# Fitting a minibinder to a bacterial TM2 domain-containing protein

A tryptophan stands out in this site, its broad indole ring set among leucines, isoleucines and valines, with an arginine and an aspartate nearby. The target is a bacterial TM2 domain-containing protein, and the binder is a helical minibinder of 94 residues. Nothing here is measured: the structures are predictions, and every rise or fall in binding is a computed judgment of the modelled interface.

Target sequence: MAQILKIDSSEVKIGTNDGKVITVPISSIAYPDPRENDTVNVYQDGKNYIIKKANPTSGIYQEDGGGGKKINKHLFVWVGTFLFGGLGVDRFLRGQIGVGICKLLFSWLTLGIWELVDWIIALTKAYGSAYGSVEEITFDAAGNYTK

Starting binder sequence: MEALYKKLKGKSKEEQGAVEYMIAIRVSERELGMPLSDTIKRNAARHTAYHFGVKSADDVMAVADDIEKNPGDISPKEIDEAADEIVEMRAAAA

Modelled complex:
């Protein structure tokens, strides 16, 4: 995580976690309307920098180099599955776009049971033996629970 | 499963909620490969009670128990068959 310290007409100064200041062209900013004190992620593509705004949604959903997906278990269960599961949001969060679209289009044929089952399974995983001792649920490349 | 849903339209809110609860538990247990805890079952019953406007989760669970023990027009076999269909539908989407 880094923070925008100063914005000039042609350049932006960014403070990193280790106390360093980098200067990048304003064209390196990958989002509209950058402001001082924005929390940002700094990515380096060779000699070029790409600066993206860090937001609460970015902190919910993390991918590392391990090929798995991680998400805060409380947000997945209560927001993704309980609140928005009928729209397939839980499946989209798992990376299962096709299943999410099917759920959105056809789950009404089950009179709400499809969503309820997904929520029951998410509850059982998040607060049972699989993920009860950790704060994040992990999904494999196919979007299945790893545990 | 269409035939079961037609039967449910003529039933009370408590019966509609109980049948939905029973199907959801069966599908969940089959897909997980393990029984659900009493706490999880109670949460599922609370959800179905809310969905159908039933007074409490206890009412949903009591009616579900009655259907299991004293089957009438709606039987546990029909509920098992509906659960099988939903398991298959969910698997086909994957």
């Amino acid at each position: 995580m880094a923070q925008i310290l100063k914005i000039d007409s042609s350049e932006v100064k960014i403070g990193t976690n280790d106390g360093k200041v980098i200067t990048v062209p304003i064209s390196s900013i990958a989002y509209p309307d950058p402001r001082e004190n924005d929390t940002v992620n700094v990515y380096q593509d060779g000699k070029n920098y790409i600066i993206k705004k860090a937001n609460p949604t970015s902190g919910i959903y993390q991918e590392d180099g391990g090929g798995g997906k991680k998400i805060n278990k409380h947000l997945f269960v209560w927001v993704g599955t309980f609140l928005f599961g009928g729209l397939g949001v839980d499946r989209f969060l798992r990376g299962q776009i096709g299943v999410g679209i099917c759920k959105l289009l056809f789950s009404w044929l089950t009179l709400g049971i499809w969503e309820l089952v997904d929520w029951i399974i998410a509850l059982t995983k998040a607060y049972g033996s699989a993920y009860g001792s950790v704060e994040e649920i992990t999904f494999d490349a196919a979007g299945n629970y790893t545990k | 499963m269409e035939a079961l849903y037609k039967k449910l339209k003529g039933k009370s809110k408590e019966e509609q909620g109980a049948v939905e609860y029973m199907i959801a538990i069966r599908v969940s247990e089959r897909e997980l490969g393990m029984p659900l805890s009493d706490t999880i079952k109670r949460n599922a019953a609370r959800h179905t009670a809310y969905h159908f406007g039933v007074k409490s989760a206890d009412d949903v669970m009591a009616v579900a128990d009655d259907i299991e023990k004293n089957p009438g027009d709606i039987s546990p076999k029909e509920i098992d068959e509906a659960a099988d269909e939903i398991v298959e539908m969910r698997a086909a989407a994957a």

Each trial is compared with the working design, the best so far. Substitutions are always in the binder.

## Trial 1

Isoleucine 23 goes to valine, serine 28 to tryptophan, methionine 34 to leucine and isoleucine 86 to phenylalanine, and computed binding falls sharply. No reliable complex emerges. Both isoleucines had rested against the target's Ile113, and Ser28 against its Ile120. An indole may not fit where a serine did, though any of these changes could contribute.

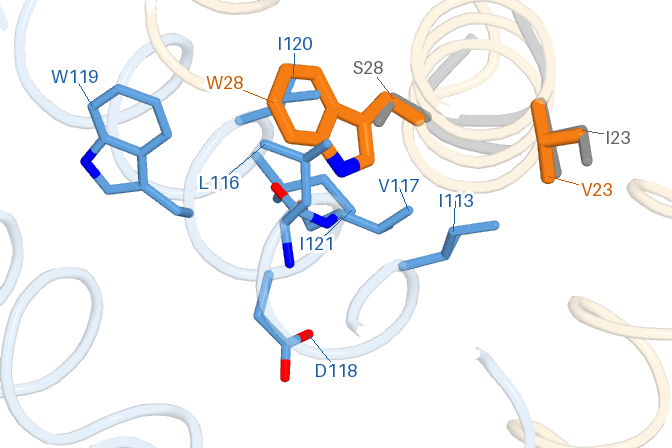
Serine 28 to tryptophan and isoleucine 23 to valine, overlaid on the earlier pose near target Ile113 and Ile120, with old side chains gray, new ones orange and target residues blue. Each close-up shows one of several predicted models, with close polar atoms joined by dashes; the text counts only contacts that most of the models share.

## Trial 2

Tyrosine 5, glutamate 20 and isoleucine 40 all become leucine, while leucine 32 becomes asparagine. Computed binding drops a long way, and the binder's placement is uncertain. Leucine cannot reproduce a side-chain hydrogen bond from Tyr5 to the backbone of target Thr110, and asparagine is a poor partner for target Ile121, which Leu32 touched. Either loss might matter.

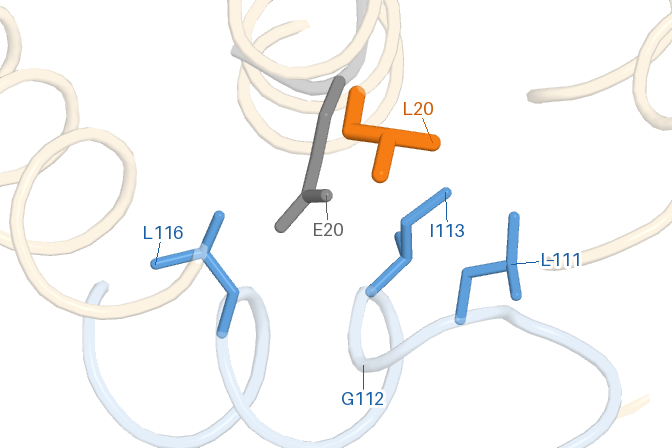
Glutamate 20 to leucine, beside target Ile113 and Leu116.

## Trial 3

With histidine 47 changed to phenylalanine and arginine 90 to aspartate, computed binding goes down. Phe47 keeps the histidine's partners, the target's Phe82, Leu116 and Trp119. In helix 5, Arg90 had lain against target Trp114 and Val117, hydrogen-bonded to the Trp114 backbone and paired with Asp118, despite the like charge of target Arg91 nearby. Asp90 trades all that for a salt bridge to Arg91, and the binder's Ile86 and Met89 lose contacts too. It looks like a poor exchange.

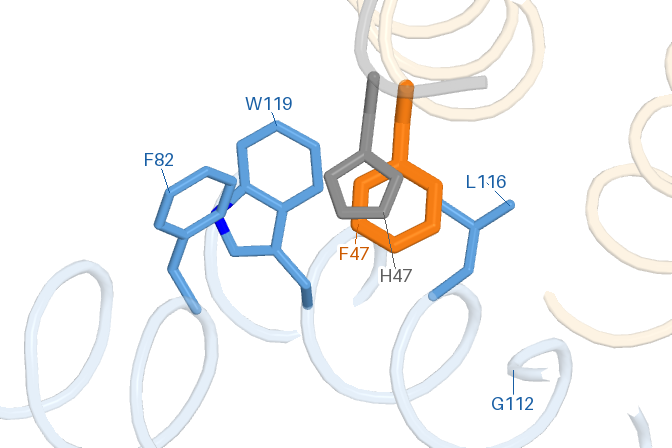
Histidine 47 to phenylalanine, among target Phe82, Leu116 and Trp119.

## Trial 4

Valine 27 to alanine with histidine 47 to threonine leaves computed binding about level. Ala27 only grazes target Val117, Thr47 retains the histidine's neighbors, and the binder's Glu31 picks up target Ile121. Neither original side chain seems essential, but the starting design stays.

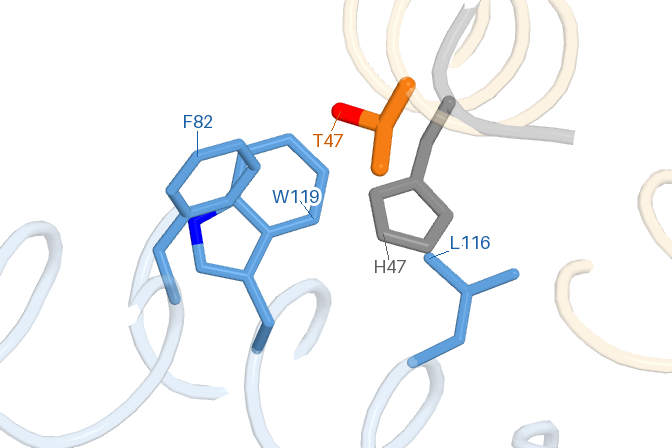
Histidine 47 to threonine, with target Phe82, Leu116 and Trp119.

## Trial 5

Alanine 24 becomes valine, methionine 34 glutamate, histidine 47 threonine and histidine 51 arginine. Computed binding goes up. In helix 2, Val24 reaches beyond target Leu116 to Ile113 and Val117. In helix 3, Arg51 meets target Gly112 and Leu116, where the histidine only brushed Leu111. Thr47 gives up target Phe82, and Glu34, in a loop, has no steady partner. Fuller coverage of the hydrophobic surface may explain the gain, though the credit cannot be divided. All four substitutions enter the working design.

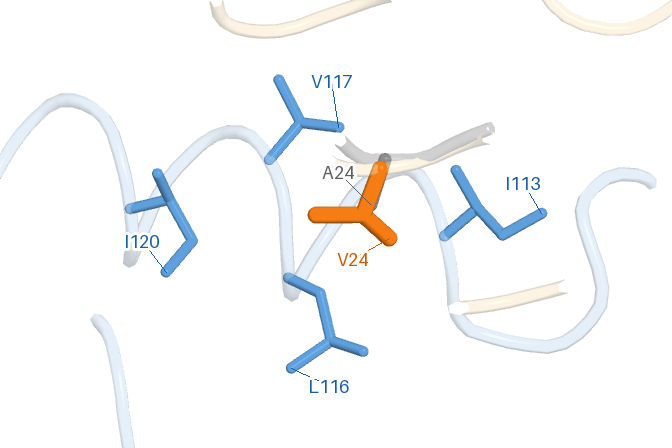
Alanine 24 to valine, facing target Ile113, Leu116 and Val117.

## Trial 6

Valine 27 to phenylalanine and arginine 90 to glutamine together send computed binding steeply down. Phe27 still touches target Val117. Gln90 hydrogen-bonds to target Arg91 and Trp114 but loses Val117 and the Asp118 salt bridge. The binder's Tyr5 also loses its backbone hydrogen bond, and Met89 leaves target Trp114. The missing charge or the bulky ring could be responsible.

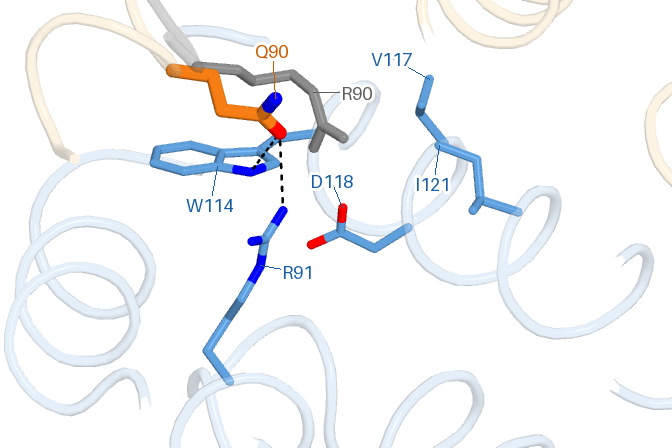
Arginine 90 to glutamine, near target Arg91, Trp114 and Asp118.

## Trial 7

Returning valine 24 to alanine while changing threonine 47 to valine makes little difference to computed binding. Ala24 retreats to target Leu116 alone, and a few other binder contacts lapse. Val47, shaped much like threonine, keeps target Leu116 and Trp119. Unless the changes offset each other, Val24 alone probably does not explain the earlier gain. Val24 and Thr47 remain.

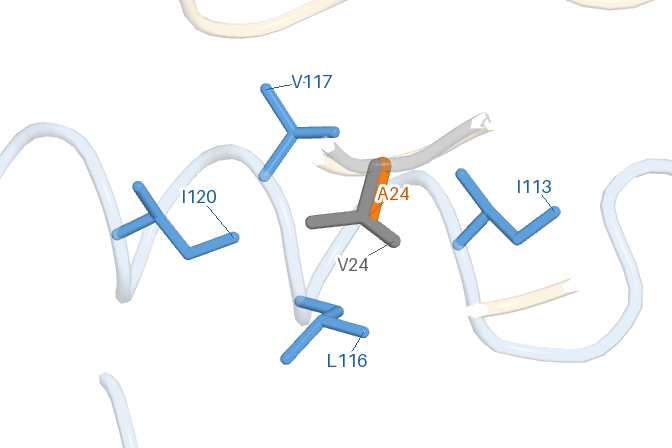
Valine 24 to alanine, opposite target Ile113, Leu116 and Val117.

## Trial 8

Tyrosine 5 goes to valine, isoleucine 23 to leucine, alanine 44 to isoleucine and arginine 90 to glycine. Computed binding is far lower, with no dependable docking. Glycine removes the side chain that spanned target Trp114 and Asp118, and tends to loosen a helix. Val5 lacks the ring that met target Leu111, and Ile44 may crowd target Ile120.

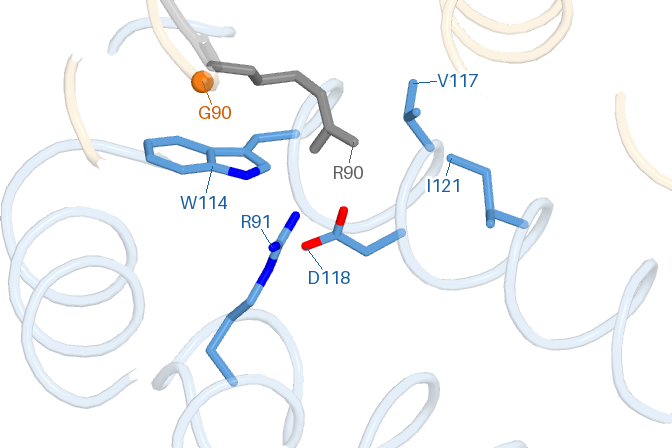
Arginine 90 to glycine, by target Trp114, Val117 and Asp118.

## Trial 9

After serine 28 to phenylalanine and alanine 93 to serine, computed binding plunges and the complex is poorly defined. Again a large ring at position 28 accompanies a large loss, suggesting little room beside target Ile120. However, Ser93 also brings a hydroxyl to where alanine met target Cys102 and Trp114.

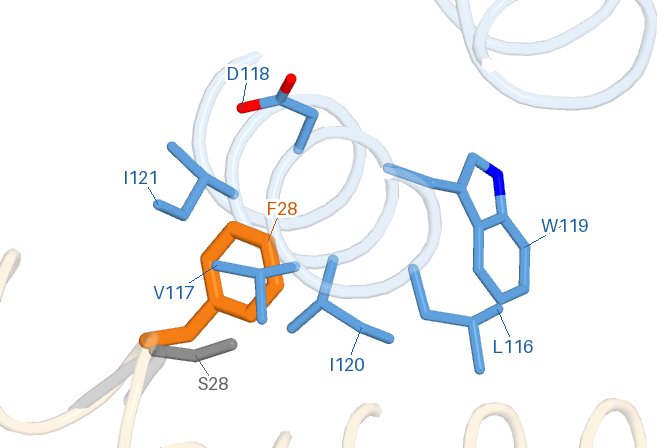
Serine 28 to phenylalanine, overlaid on the earlier pose near target Val117 and Ile120.

## Trial 10

Leucine 36 to arginine, threonine 47 to glutamate, arginine 51 to serine and arginine 90 to tyrosine bring computed binding far down. No trustworthy arrangement is left to inspect. Charges arrive where Leu36 met target Ile120 and Thr47 met Leu116 and Trp119, an unpromising match for nonpolar surfaces. Both arginines lose their reach and charge as well.

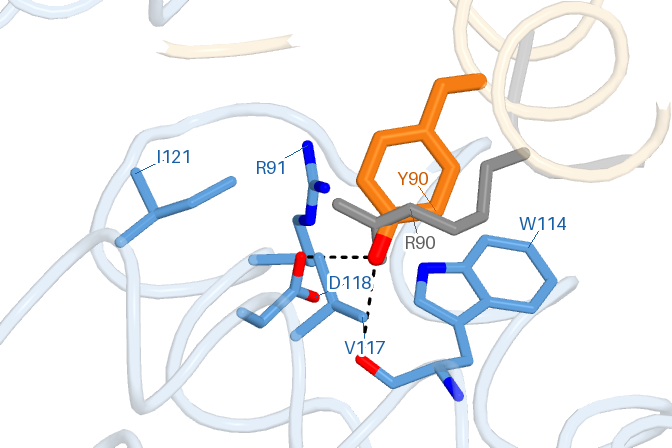
Arginine 90 to tyrosine, alongside target Arg91, Trp114 and Asp118.

## Trial 11

Tyrosine 5 to tryptophan, on its own, raises computed binding. From helix 1, the tyrosine touched target Leu111 and hydrogen-bonded to the Thr110 backbone. The tryptophan bonds to the Leu109 backbone instead and lies against Thr110, Leu111 and Ile113. The indole probably suits this helix-to-loop turn because it offers both a hydrogen-bond donor and a wider nonpolar face. Trp5 is carried forward.

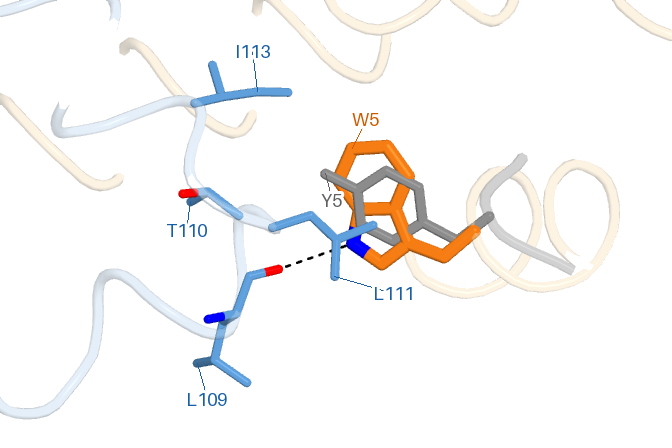
Tyrosine 5 to tryptophan, with target Leu109, Thr110, Leu111 and Ile113.

## Trial 12

Glutamate 20 becomes asparagine and leucine 32 becomes tyrosine, and computed binding rises. Asn20 keeps target Ile113, lets go of Leu116 and hydrogen-bonds to the Leu111 backbone, while the binder's Arg51 shifts its own bond from Leu111 to Gly112. Unlike a carboxylate, an amide can donate to exposed carbonyls, which may suit this loop. Tyr32 keeps target Thr124 and exchanges Ile121 for Lys125. Either substitution could supply the gain, and both join the working design.

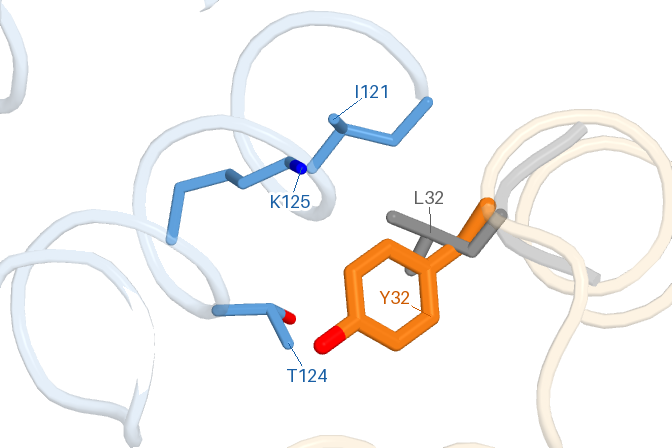
Leucine 32 to tyrosine, near target Ile121, Thr124 and Lys125.

## Trial 13

Computed binding holds about steady when asparagine 43 becomes lysine. Both side chains touch target Leu123 from helix 3, and the added charge finds no target partner. Asn43 stays.

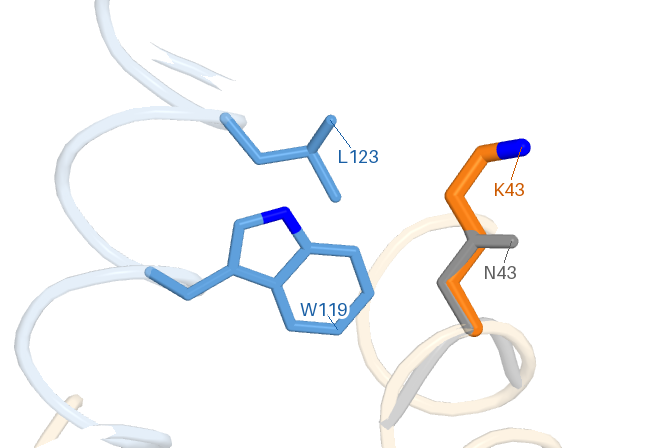
Asparagine 43 to lysine near target Trp119 and Leu123, with the old binder overlaid on the new pose.

## Trial 14

Valine 27 to isoleucine has no clear effect on computed binding. Target Val117 remains the partner, so the extra carbon apparently reaches nothing useful. Val27 is retained.

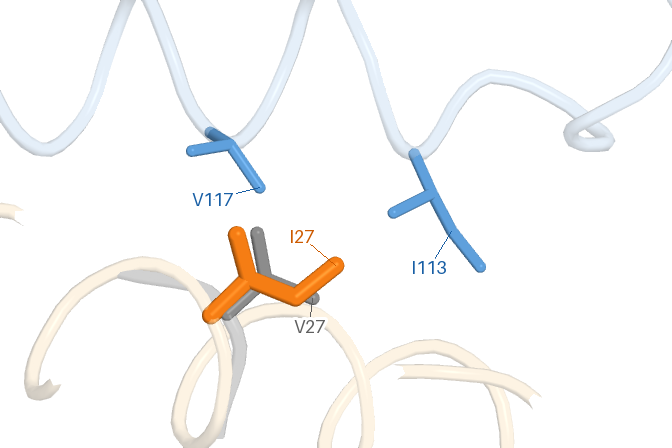
Valine 27 to isoleucine, beside target Ile113 and Val117.

## Trial 15

Valine 27 changes to aspartate, arginine 51 to tryptophan, methionine 89 to isoleucine and arginine 90 to glutamine. Computed binding goes down heavily. Asp27 sets a charge against target Val117, and Trp51 gains packing but loses the bond to the Gly112 backbone. Met89 had come to span target Phe106, Leu109, Thr110 and Trp114, whereas Ile89 reaches only Thr110. Gln90 keeps just its Trp114 packing, and the binder's Trp5 loses its backbone bond. The damage is probably shared.

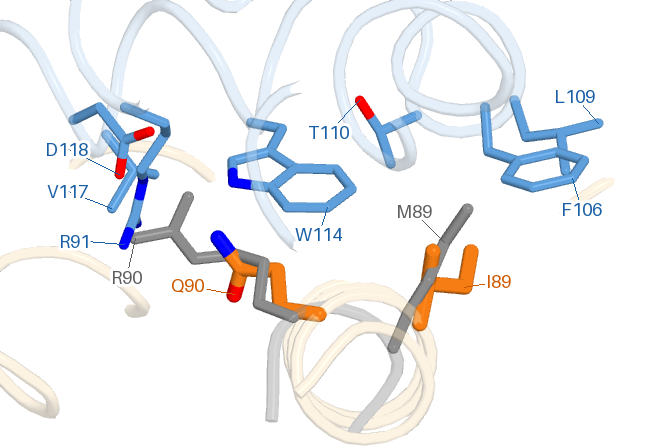
Arginine 90 to glutamine and methionine 89 to isoleucine, around target Phe106, Thr110, Trp114 and Asp118.

## Trial 16

Methionine 89 to aspartate alone cuts computed binding sharply. The methionine lay across target Phe106, Leu109, Thr110 and Trp114, but the aspartate scarcely reaches Trp114. The binder's Trp5 loses its bond to target Leu109, and Ile86 leaves Thr110. A short, charged side chain seems unable to cover this hydrophobic patch or hold its neighbors in place. Met89 stays.

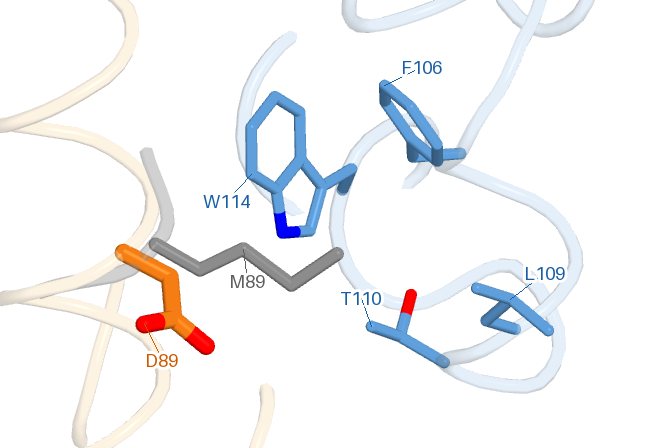
Methionine 89 to aspartate, among target Phe106, Leu109, Thr110 and Trp114.

## The final design

The best design comes from trial 12 and carries Trp5, Asn20, Val24, Tyr32, Glu34, Thr47 and Arg51. Its computed binding is far above the start's, and its interface is confidently predicted.

Final binder sequence: MEALWKKLKGKSKEEQGAVNYMIVIRVSEREYGEPLSDTIKRNAARTTAYRFGVKSADDVMAVADDIEKNPGDISPKEIDEAADEIVEMRAAAA

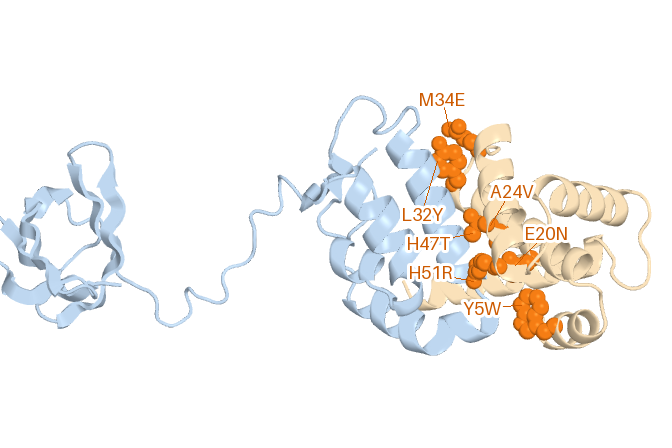
The whole final complex, with the target pale blue, the binder pale orange and side chains that differ from the start as orange spheres.

## What this target wants

Around target Trp114, the predictions favor a long, flexible, nonpolar side chain at binder position 89, as methionine provides. They also favor arginine at 90, lying along Trp114 and pairing with Asp118. Every variant lacking that arginine does worse, although none changes it alone.

At the target's turn from Leu109 to Gly112, they favor hydrogen bonds to the backbone. Tryptophan at binder position 5 has the clearest support, while Asn20 and Arg51 arrive only in combinations.

Along target Ile113, Leu116, Val117 and Ile120, modest nonpolar side chains appear to suffice, as at binder positions 23, 24, 27, 36, 40, 44 and 86. Position 47 tolerates histidine, threonine or valine, and Tyr32 covers the far end by target Lys125.

The predictions argue most directly against aspartate at 89. With less certainty, they discourage large rings at 28, small aliphatic residues at 5, and new charges facing the hydrophobic surface at 27, 36 or 47.